# Nanobody design against bacterial benzil reductase

The target is a bacterial benzil reductase ((S)-benzoin forming): MKYFIVTGASKGLGEATVRQLLKKGHHLICIARNENETLKEEARLAGAEITMLQEDLSKSERVTGIVQYVLAKIEEENRMEEIYFINNAGMVDPIKPAGSADGVLMTKAVHLNLLTPMLFTNEFIRLTEAWDCKKMIVNISSGAANNPMYGWNTYCSTKAGLDMFTKSVGLEQKEASHPTTILAFSPGVMDTDMQGVIRASDKEDFSAVNKFQHYYQSGELRSPGFVAEKMLDLILTKDVDNGRIYDIKEFI

The starting nanobody, numbered sequentially along its chain: QVQLQESGGGLVQAGGSLRLSCAASGNILAVLPGGWYRQAPGKERELVAGIDQFSDANYADSVKGRFTISRDNAKNTVYLQMNSLKPEDTAVYYCAVSIITRDSGGKADVYWGQGTQVTVSS

Predicted complex (target, then binder):
């Protein structure tokens, strides 16, 4: 049995990733604020196993309990060959220049985009250190980690932190007896609800808004399905470097 | 705008064969996992056969070796070949297909057929 834990699984890249993993011999553990009844039925039709957990992952205090529950269930089944943890949940809000952002929203964004993946990773590694199977953590990052944009001071900061955390943990895992492979993947510009939030920004808050409206109007947005296909080809079929930050552009 | 057209049901003698078809039409971008459920009188609906988007099939134990599910992506159609039919195969058969439409923004939905009666006489 191959286990895939996916956060933000109910829509966008997370949903597309889960959908492409629905086959016999796979168990998808979906963590999202909302259930996705379409994915449940698709799993039945495909002969895949699926578990859905409704959680608000901006509430970082719940993270340790979620990981303990999930890993205990996987261990009890005693069918584990490979385990993948895909940290996909994220938010782009607030989209405001410094001085204009809601501090509560900034806190939520830091928790969801950065702290929660860090806590998941820390607890996953602690609880699985003796497990002699293929273990992988995939952190969904962004080009924003390296490219500042007006109004994205919080978002850019969280993705830069996630990339550095990924590199640091990858370095540490080279010394482990049963290492976890950790990587980041930057998916590029996709046709998702997140892109809709970006395009709906006021120009005063996000000066690049016209650029993103152009991506939508010109059909330059990649589908989540296309991006998921390239990411899954990487993590399932290729030798990956521990601690490396990958970009979709490497696979086009 | 998506419509599922089921065909191929009817009355057949035990040991006979039927081929069910489920053809999707409308504003279709992609056809994803599909399959066939059945519901006999007084029983709960059960999945008989499923096929993933890579054309790998799965079957209920009661039909393994007798039924074959397949798909034709060019025709947006899922087929169920039912061989060596038994009276206990008598049921209403429903196709279910997950579909992405061109106007859904990449969202998939599951569509259900109206049901096709299969009656196997002894």
């Amino acid at each position: 049995m191959k286990y895939f834990i996916v956060t933000g699984a109910s829509k966008g890249l997370g949903e597309a990733t889960v959908r492409q993993l629905l086959k016999k011999g796979h168990h998808l553990i979906c963590i999202a604020r909302n259930e996705n009844e379409t994915l449940k039925e698709e799993a039945r039709l495909a002969g895949a196993e699926i578990t859905m957990l409704q959680e608000d992952l901006s509430k970082s205090e719940r993270v340790t309990g979620i990981v303990q529950y999930v890993l205990a269930k996987i261990e009890e089944e005693n069918r584990m060959e490979e385990i993948y943890f895909i940290n996909n949940a994220g938010m782009v809000d607030p989209i405001k220049p410094a001085g204009s952002a809601d501090g509560v929203l900034m806190t939520k964004a830091v928790h969801l985009n950065l702290l929660t993946p860090m806590l998941f990773t820390n607890e996953f590694i602690r609880l699985t250190e003796a497990w002699d199977c293929k273990k992988m953590i995939v952190n969904i990052s962004s080009g924003a980690a390296n490219n500042p944009m007006y109004g994205w001071n919080t978002y850019c900061s969280t993705k830069a932190g996630l990339d550095m955390f990924t590199k640091s943990v990858g370095l540490e895992q080279k010394e482990a007896s049963h290492p976890t492979t950790i990587l980041a993947f930057s998916p590029g510009v996709m046709d998702t609800d997140m892109q809709g939030v970006i395009r709906a920004s006021d120009k005063e808050d996000f000066s690049a808004v016209n650029k993103f409206q152009h991506y939508y109007q010109s059909g330059e947005l990649r589908s989540p399905g296309f991006v998921a296909e390239k990411m899954l080809d990487l993590i399932l079929t290729k030798d990956v470097d521990n601690g490396r930050i990958y970009d979709i552009k490497e696979f086009i | 705008q998506v419509q599922l057209q089921e065909s191929g049901g009817g009355l057949v003698q035990a040991g006979g064969s039927l081929r069910l078809s489920c053809a999707a039409s409308g504003n279709i971008l992609a056809v994803l996992p599909g399959g066939w459920y059945r519901q006999a009188p007084g029983k709960e609906r059960e999945l008989v056969a499923g096929i993933d988007q890579f054309s790998d099939a799965n079957y209920a134990d009661s039909v393994k070796g007798r039924f074959t599910i397949s798909r034709d992506n060019a025709k947006n159609t899922v087929y169920l070949q039912m061989n060596s039919l038994k009276p206990e195969d008598t049921a209403v058969y429903y196709c279910a297909v997950s579909i992405i439409t061109r106007d859904s923004g990449g969202k998939a939905d599951v569509y259900w057929g109206q049901g096709t009666q299969v009656t196997v006489s002894s």

All structures and binding outcomes here are computer predictions, not measurements.

## The CDR loops and the target's helical surface

What does p.Pro33Ile do in the binder's CDR1? The swap is predicted to strengthen binding. Proline rests only against the target's Ala46, whereas isoleucine also reaches Leu22, Glu42 and Leu45. Covering more of this largely nonpolar patch probably outweighs the loss of a backbone hydrogen bond between binder Ile51 and target Leu45. This candidate becomes the current lead.

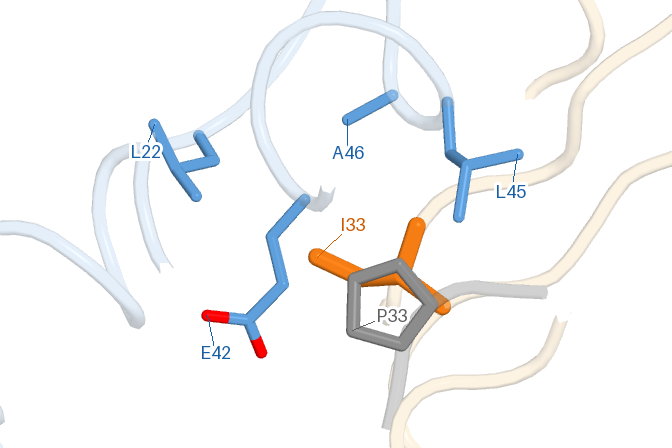
The p.Pro33Ile swap near Leu22, Glu42, Leu45 and Ala46, with the old side chain gray, the new one orange and target residues blue. Throughout, dashed lines are the polar contacts of just the one model drawn; the text goes by what most predictions agree on, which may be fewer bonds.

How does p.Ser98Thr fare in CDR3? Predicted binding is weaker. Threonine keeps serine's hydrogen bond to target Glu42 and adds contact with Thr38, but binder Ile33 and Asp52 lose touch with target Ala46. The extra methyl group may nudge the binder out of position.

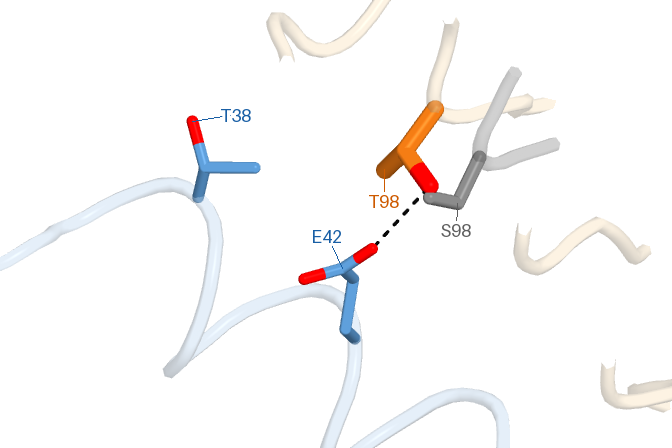
The p.Ser98Thr swap beside target Thr38 and Glu42.

What about p.Asn58Tyr in CDR2? This candidate is predicted to bind worse. Asparagine hydrogen-bonds to the backbone of target Leu45, while tyrosine lies against Lys24, Ala46 and Gly47. The broader contact apparently cannot replace that bond.

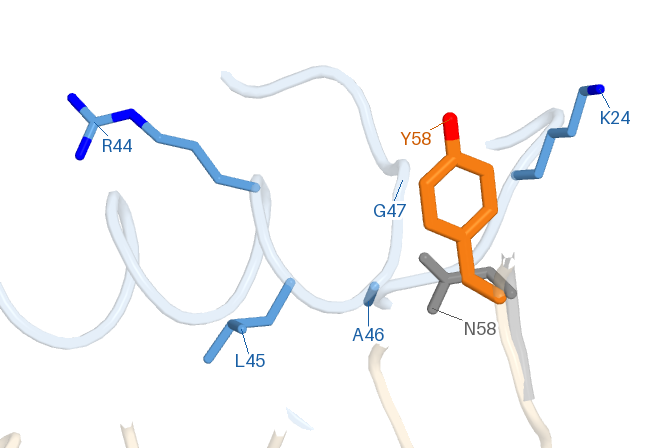
The p.Asn58Tyr swap near target Lys24 and Arg44 to Gly47, with the old binder overlaid on the new pose.

Does p.Lys107Arg in CDR3 make a difference? It is predicted to be neutral. Lysine only grazes target Glu15, and arginine forms a salt bridge with it. Competition from water may leave this pairing with little net value. The current lead keeps lysine.

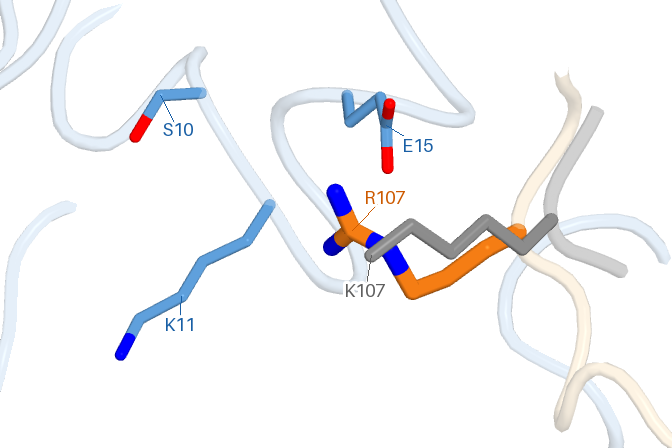
The p.Lys107Arg swap near target Ser10, Lys11 and Glu15.

## Around the target's Leu45

What follows from p.Gly35Leu in CDR1? The swap is predicted to be strongly deleterious. Glycine sits at the edge of contact with target Leu45, and with leucine the model finds no reliable binding arrangement. A side chain here probably takes space that Leu45 needs.

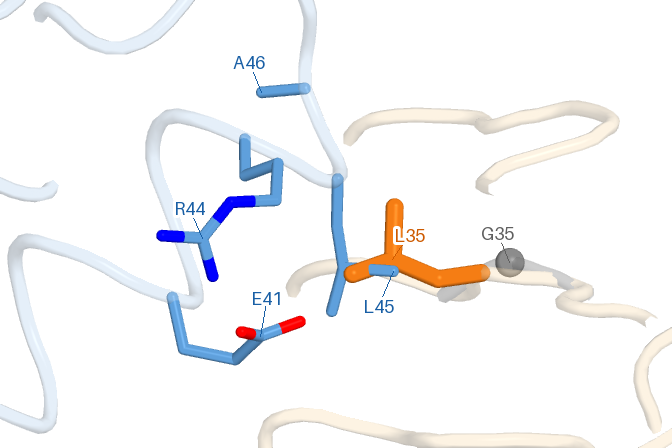
The p.Gly35Leu variant overlaid on the earlier pose, near target Glu41, Arg44, Leu45 and Ala46.

How does the binder respond to p.Ile51Ala in CDR2? Predicted binding is much weaker. Isoleucine hardly meets target Leu45, and alanine makes no consistent contact, so direct interactions explain little. Elsewhere, binder Ile33, Asp52 and Gln53 lose contacts with target Leu22, Ala46 and Arg19, respectively. Ile51 may brace the binding loops from within.

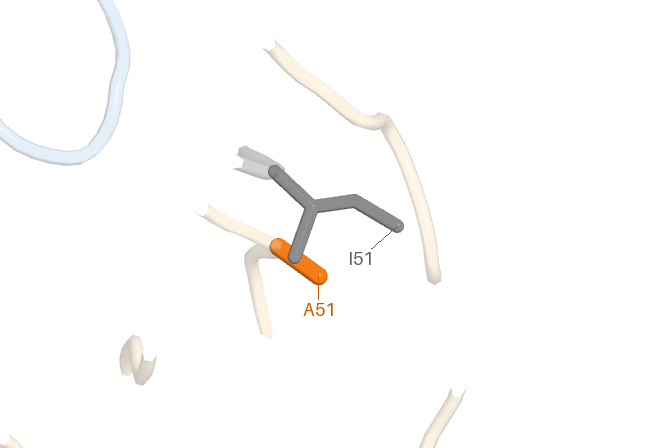
The p.Ile51Ala swap, with no target residue close enough to be drawn.

## CDR2, CDR1 and the surface they face

What is the effect of p.Gln53Tyr in CDR2? The candidate is predicted to bind better. Glutamine hydrogen-bonds to the backbone of target Arg19. Tyrosine instead lies against Arg19, Gln20 and Glu229, hydrogen-bonding to the latter two, while binder Phe54 also meets Gln20. A flat ring with a hydroxyl seems well suited to these long polar side chains. Tyr53 joins Ile33 in the current lead.

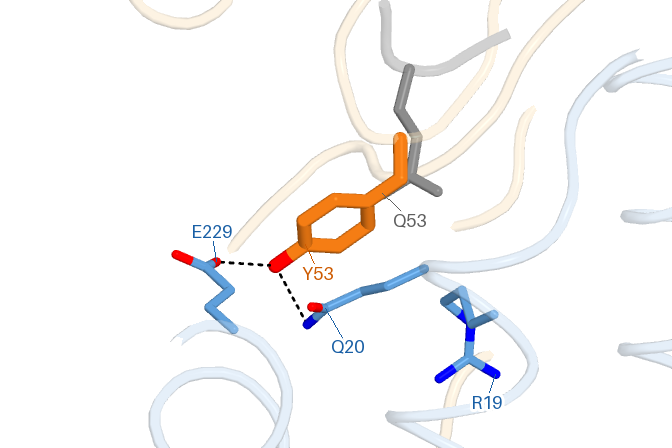
The p.Gln53Tyr swap among target Arg19, Gln20 and Glu229.

Back in CDR1, what does p.Ile33Thr do? It is predicted to weaken binding greatly. Threonine keeps the contact with target Glu42 but gives up Leu22 and Leu45, and binder Tyr53 loses its hydrogen bonds to Gln20 and Glu229. Threonine is branched like isoleucine, but probably too short and polar for this patch.

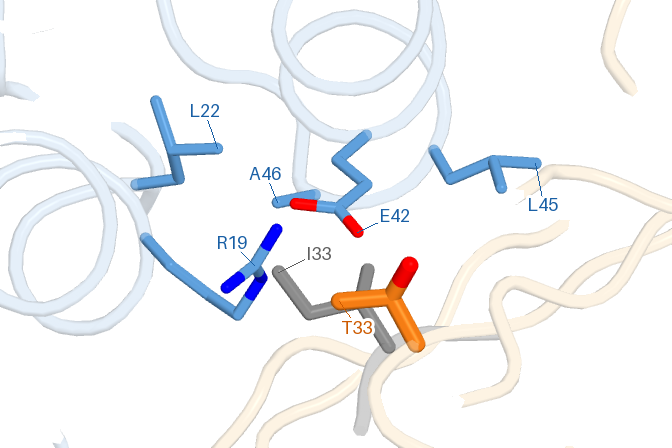
The p.Ile33Thr swap near target Arg19, Leu22, Glu42, Leu45 and Ala46.

## The binder's face opposite Leu45

One position along, how does p.Gly34Ile fare? This candidate is predicted to bind far worse. Glycine just brushes target Leu45, and the isoleucine variant has no dependable placement on the target. The site may lack room or need glycine's backbone flexibility.

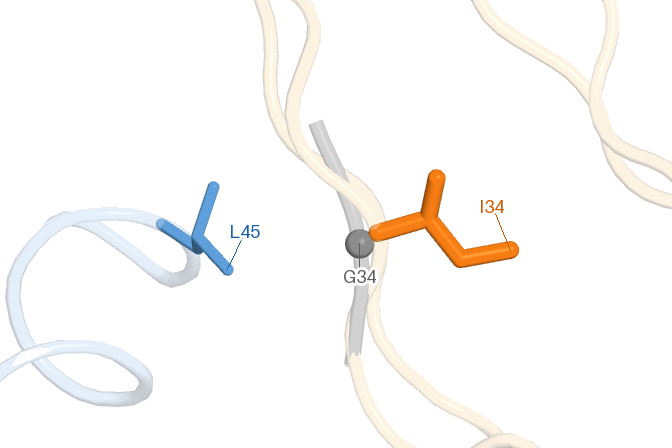
The p.Gly34Ile variant overlaid on the earlier pose, near target Leu45.

What happens with p.Gly35Asp? Predicted binding is far weaker. As with leucine here, the modelled complex becomes uncertain. Aspartate would add both bulk and charge beside target Leu45, although the leucine result suggests that bulk is problem enough.

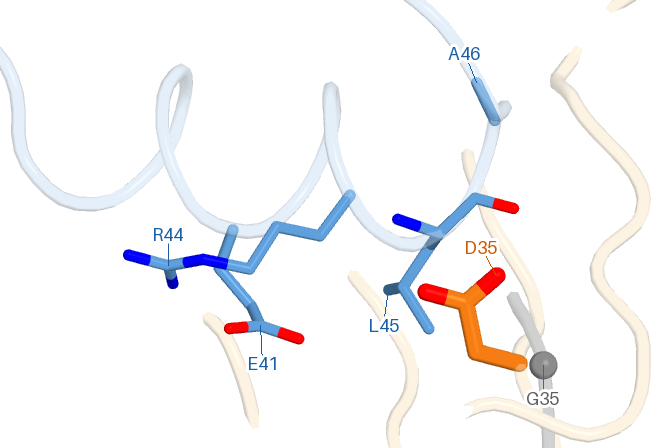
The p.Gly35Asp variant overlaid on the earlier pose, near target Glu41, Arg44, Leu45 and Ala46.

How does p.Asn58Asp compare with the current lead? It is predicted to be highly deleterious. Asparagine now hydrogen-bonds to the backbone of target Leu45 and Ala46, whereas aspartate yields no trustworthy complex. The two have similar shapes, but aspartate lacks the amide that can donate to backbone carbonyls. Together with the tyrosine result, this suggests that a precisely placed donor matters.

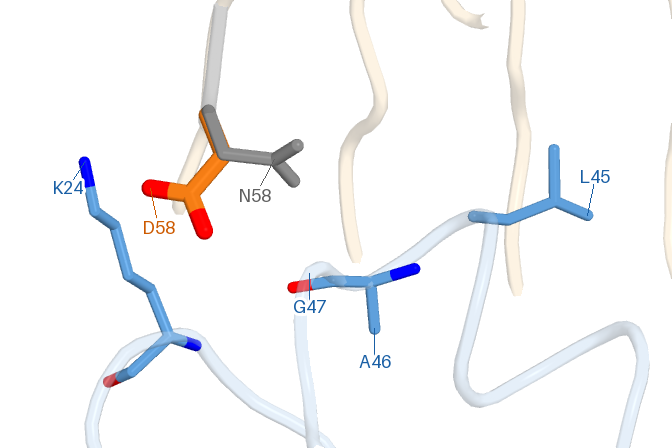
The p.Asn58Asp variant overlaid on the earlier pose, near target Lys24, Leu45, Ala46 and Gly47.

What comes of p.Gly50Asp at the start of CDR2? The swap is predicted to weaken binding sharply. This glycine also skims target Leu45, and its replacement leaves the binder's position unresolved. Crowding or a buried charge could be responsible, and one variant cannot separate the two.

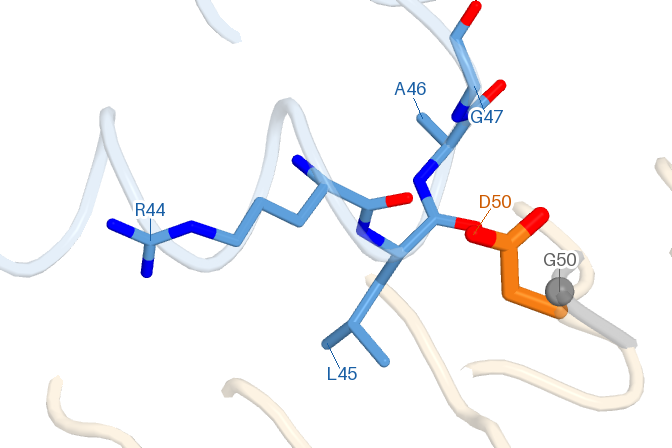
The p.Gly50Asp variant overlaid on the earlier pose, near target Arg44 to Gly47.

## The tip of CDR2

What does p.Phe54Trp change? It is predicted to be beneficial. Phenylalanine leans on target Gln20. Tryptophan keeps that contact, extends to Glu229 and hydrogen-bonds to the Gln20 backbone. Its larger ring and indole NH, a donor that phenylalanine lacks, plausibly both help. The current lead now carries Trp54 as well.

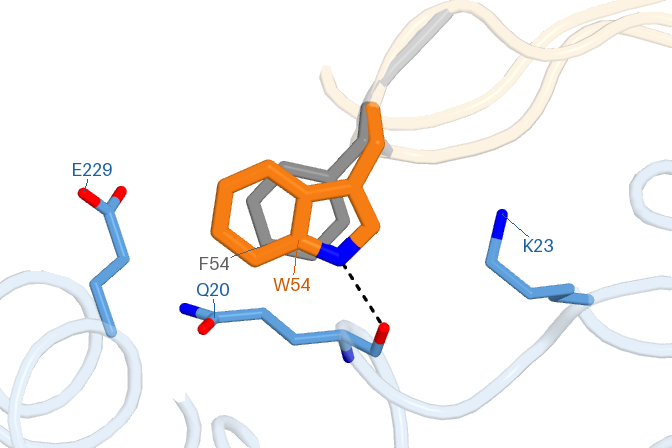
The p.Phe54Trp swap near target Gln20, Lys23 and Glu229.

## CDR1 and CDR3 along the Glu42 to Leu45 stretch

How does p.Gly34Asp turn out? Predicted binding is much weaker. Glycine's marginal contact with target Leu45 gives way to a complex the model cannot place with certainty. Since nonpolar isoleucine fares similarly, limited space or backbone geometry is a likelier cause than charge alone.

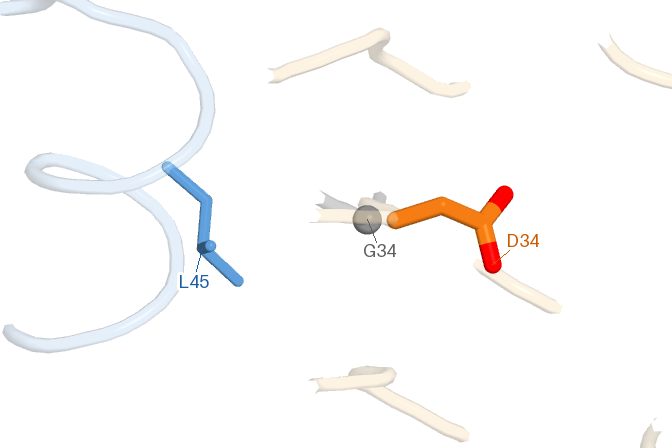
The p.Gly34Asp variant overlaid on the earlier pose, near target Leu45.

And what of p.Gly35Ala? The candidate is predicted to bind worse, though the drop is smaller than with leucine or aspartate. Alanine makes fuller contact with target Leu45 than glycine does. However, binder Leu47 loses Leu45, Asp52 loses Ala46, and Tyr37 loses its hydrogen bond to Glu41. Even a methyl group seems to disturb the surrounding fit.

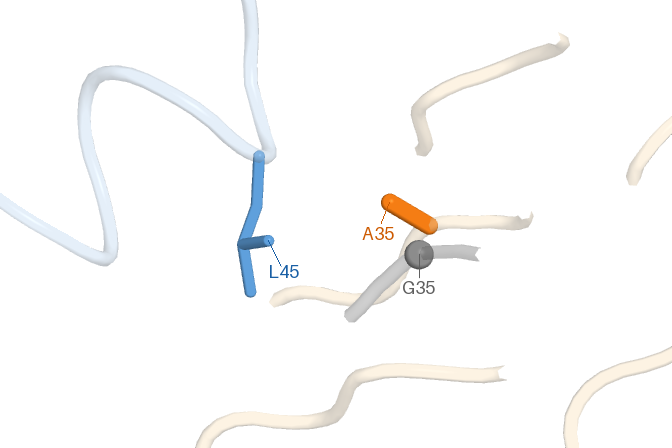
The p.Gly35Ala swap beside target Leu45.

What does p.Ser98Met do in CDR3? It is predicted to be severely deleterious. Serine touches and hydrogen-bonds to target Glu42, while methionine gives no convincing bound arrangement. It is longer and has no hydroxyl. Given the threonine result, this site appears to need small size as well as a donor.

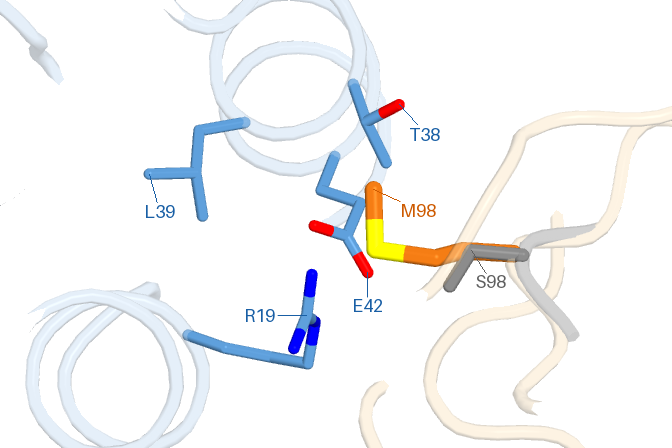
The p.Ser98Met variant overlaid on the earlier pose, near target Arg19, Thr38, Leu39 and Glu42.

## What this target wants from a binder

The best design overall is p.Pro33Ile+p.Gln53Tyr+p.Phe54Trp, which has a confidently modelled interface and is predicted to bind far better than the starting nanobody.

Its sequence is: QVQLQESGGGLVQAGGSLRLSCAASGNILAVLIGGWYRQAPGKERELVAGIDYWSDANYADSVKGRFTISRDNAKNTVYLQMNSLKPEDTAVYYCAVSIITRDSGGKADVYWGQGTQVTVSS

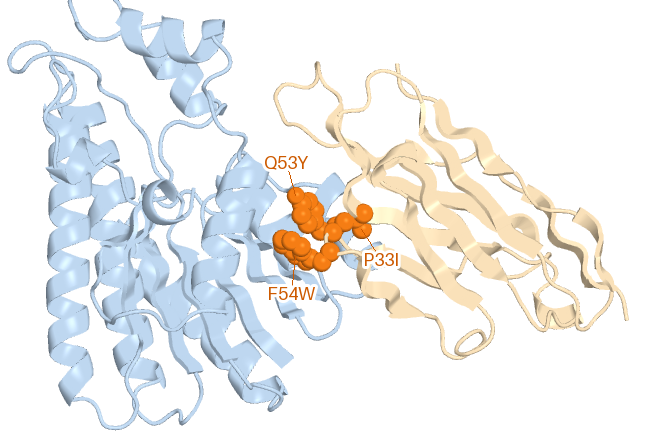
The final complex, with the target pale blue, the binder pale orange and side chains that differ from the start as orange spheres.

The predictions favor a close nonpolar fit around target Leu45. Binder Ile33 spans Leu22, Glu42 and Leu45, while Tyr37, Leu47 and Ala96 also cradle Leu45. Glycine is preferred at binder positions 34, 35 and 50, and isoleucine at 51 despite its slight direct contact.

Toward target Gln20 and Glu229, the predictions favor large aromatic side chains that can hydrogen-bond, as binder Tyr53 and Trp54 do. Compact donors suit the other polar sites: Asn58 for the target's Leu45 and Ala46 backbone, and Ser98 for Glu42. Binder Asp52 and Asp56 form modelled salt bridges with target Lys23, but no swap tests their value.

The predictions argue against adding side chains at those glycines, making position 33 small and polar, trimming Ile51, enlarging Ser98 or removing the Asn58 amide. A new contact is not enough by itself: the salt bridge from position 107 brings no predicted gain, and the added contacts of Thr98, Tyr58 and Ala35 come with losses elsewhere.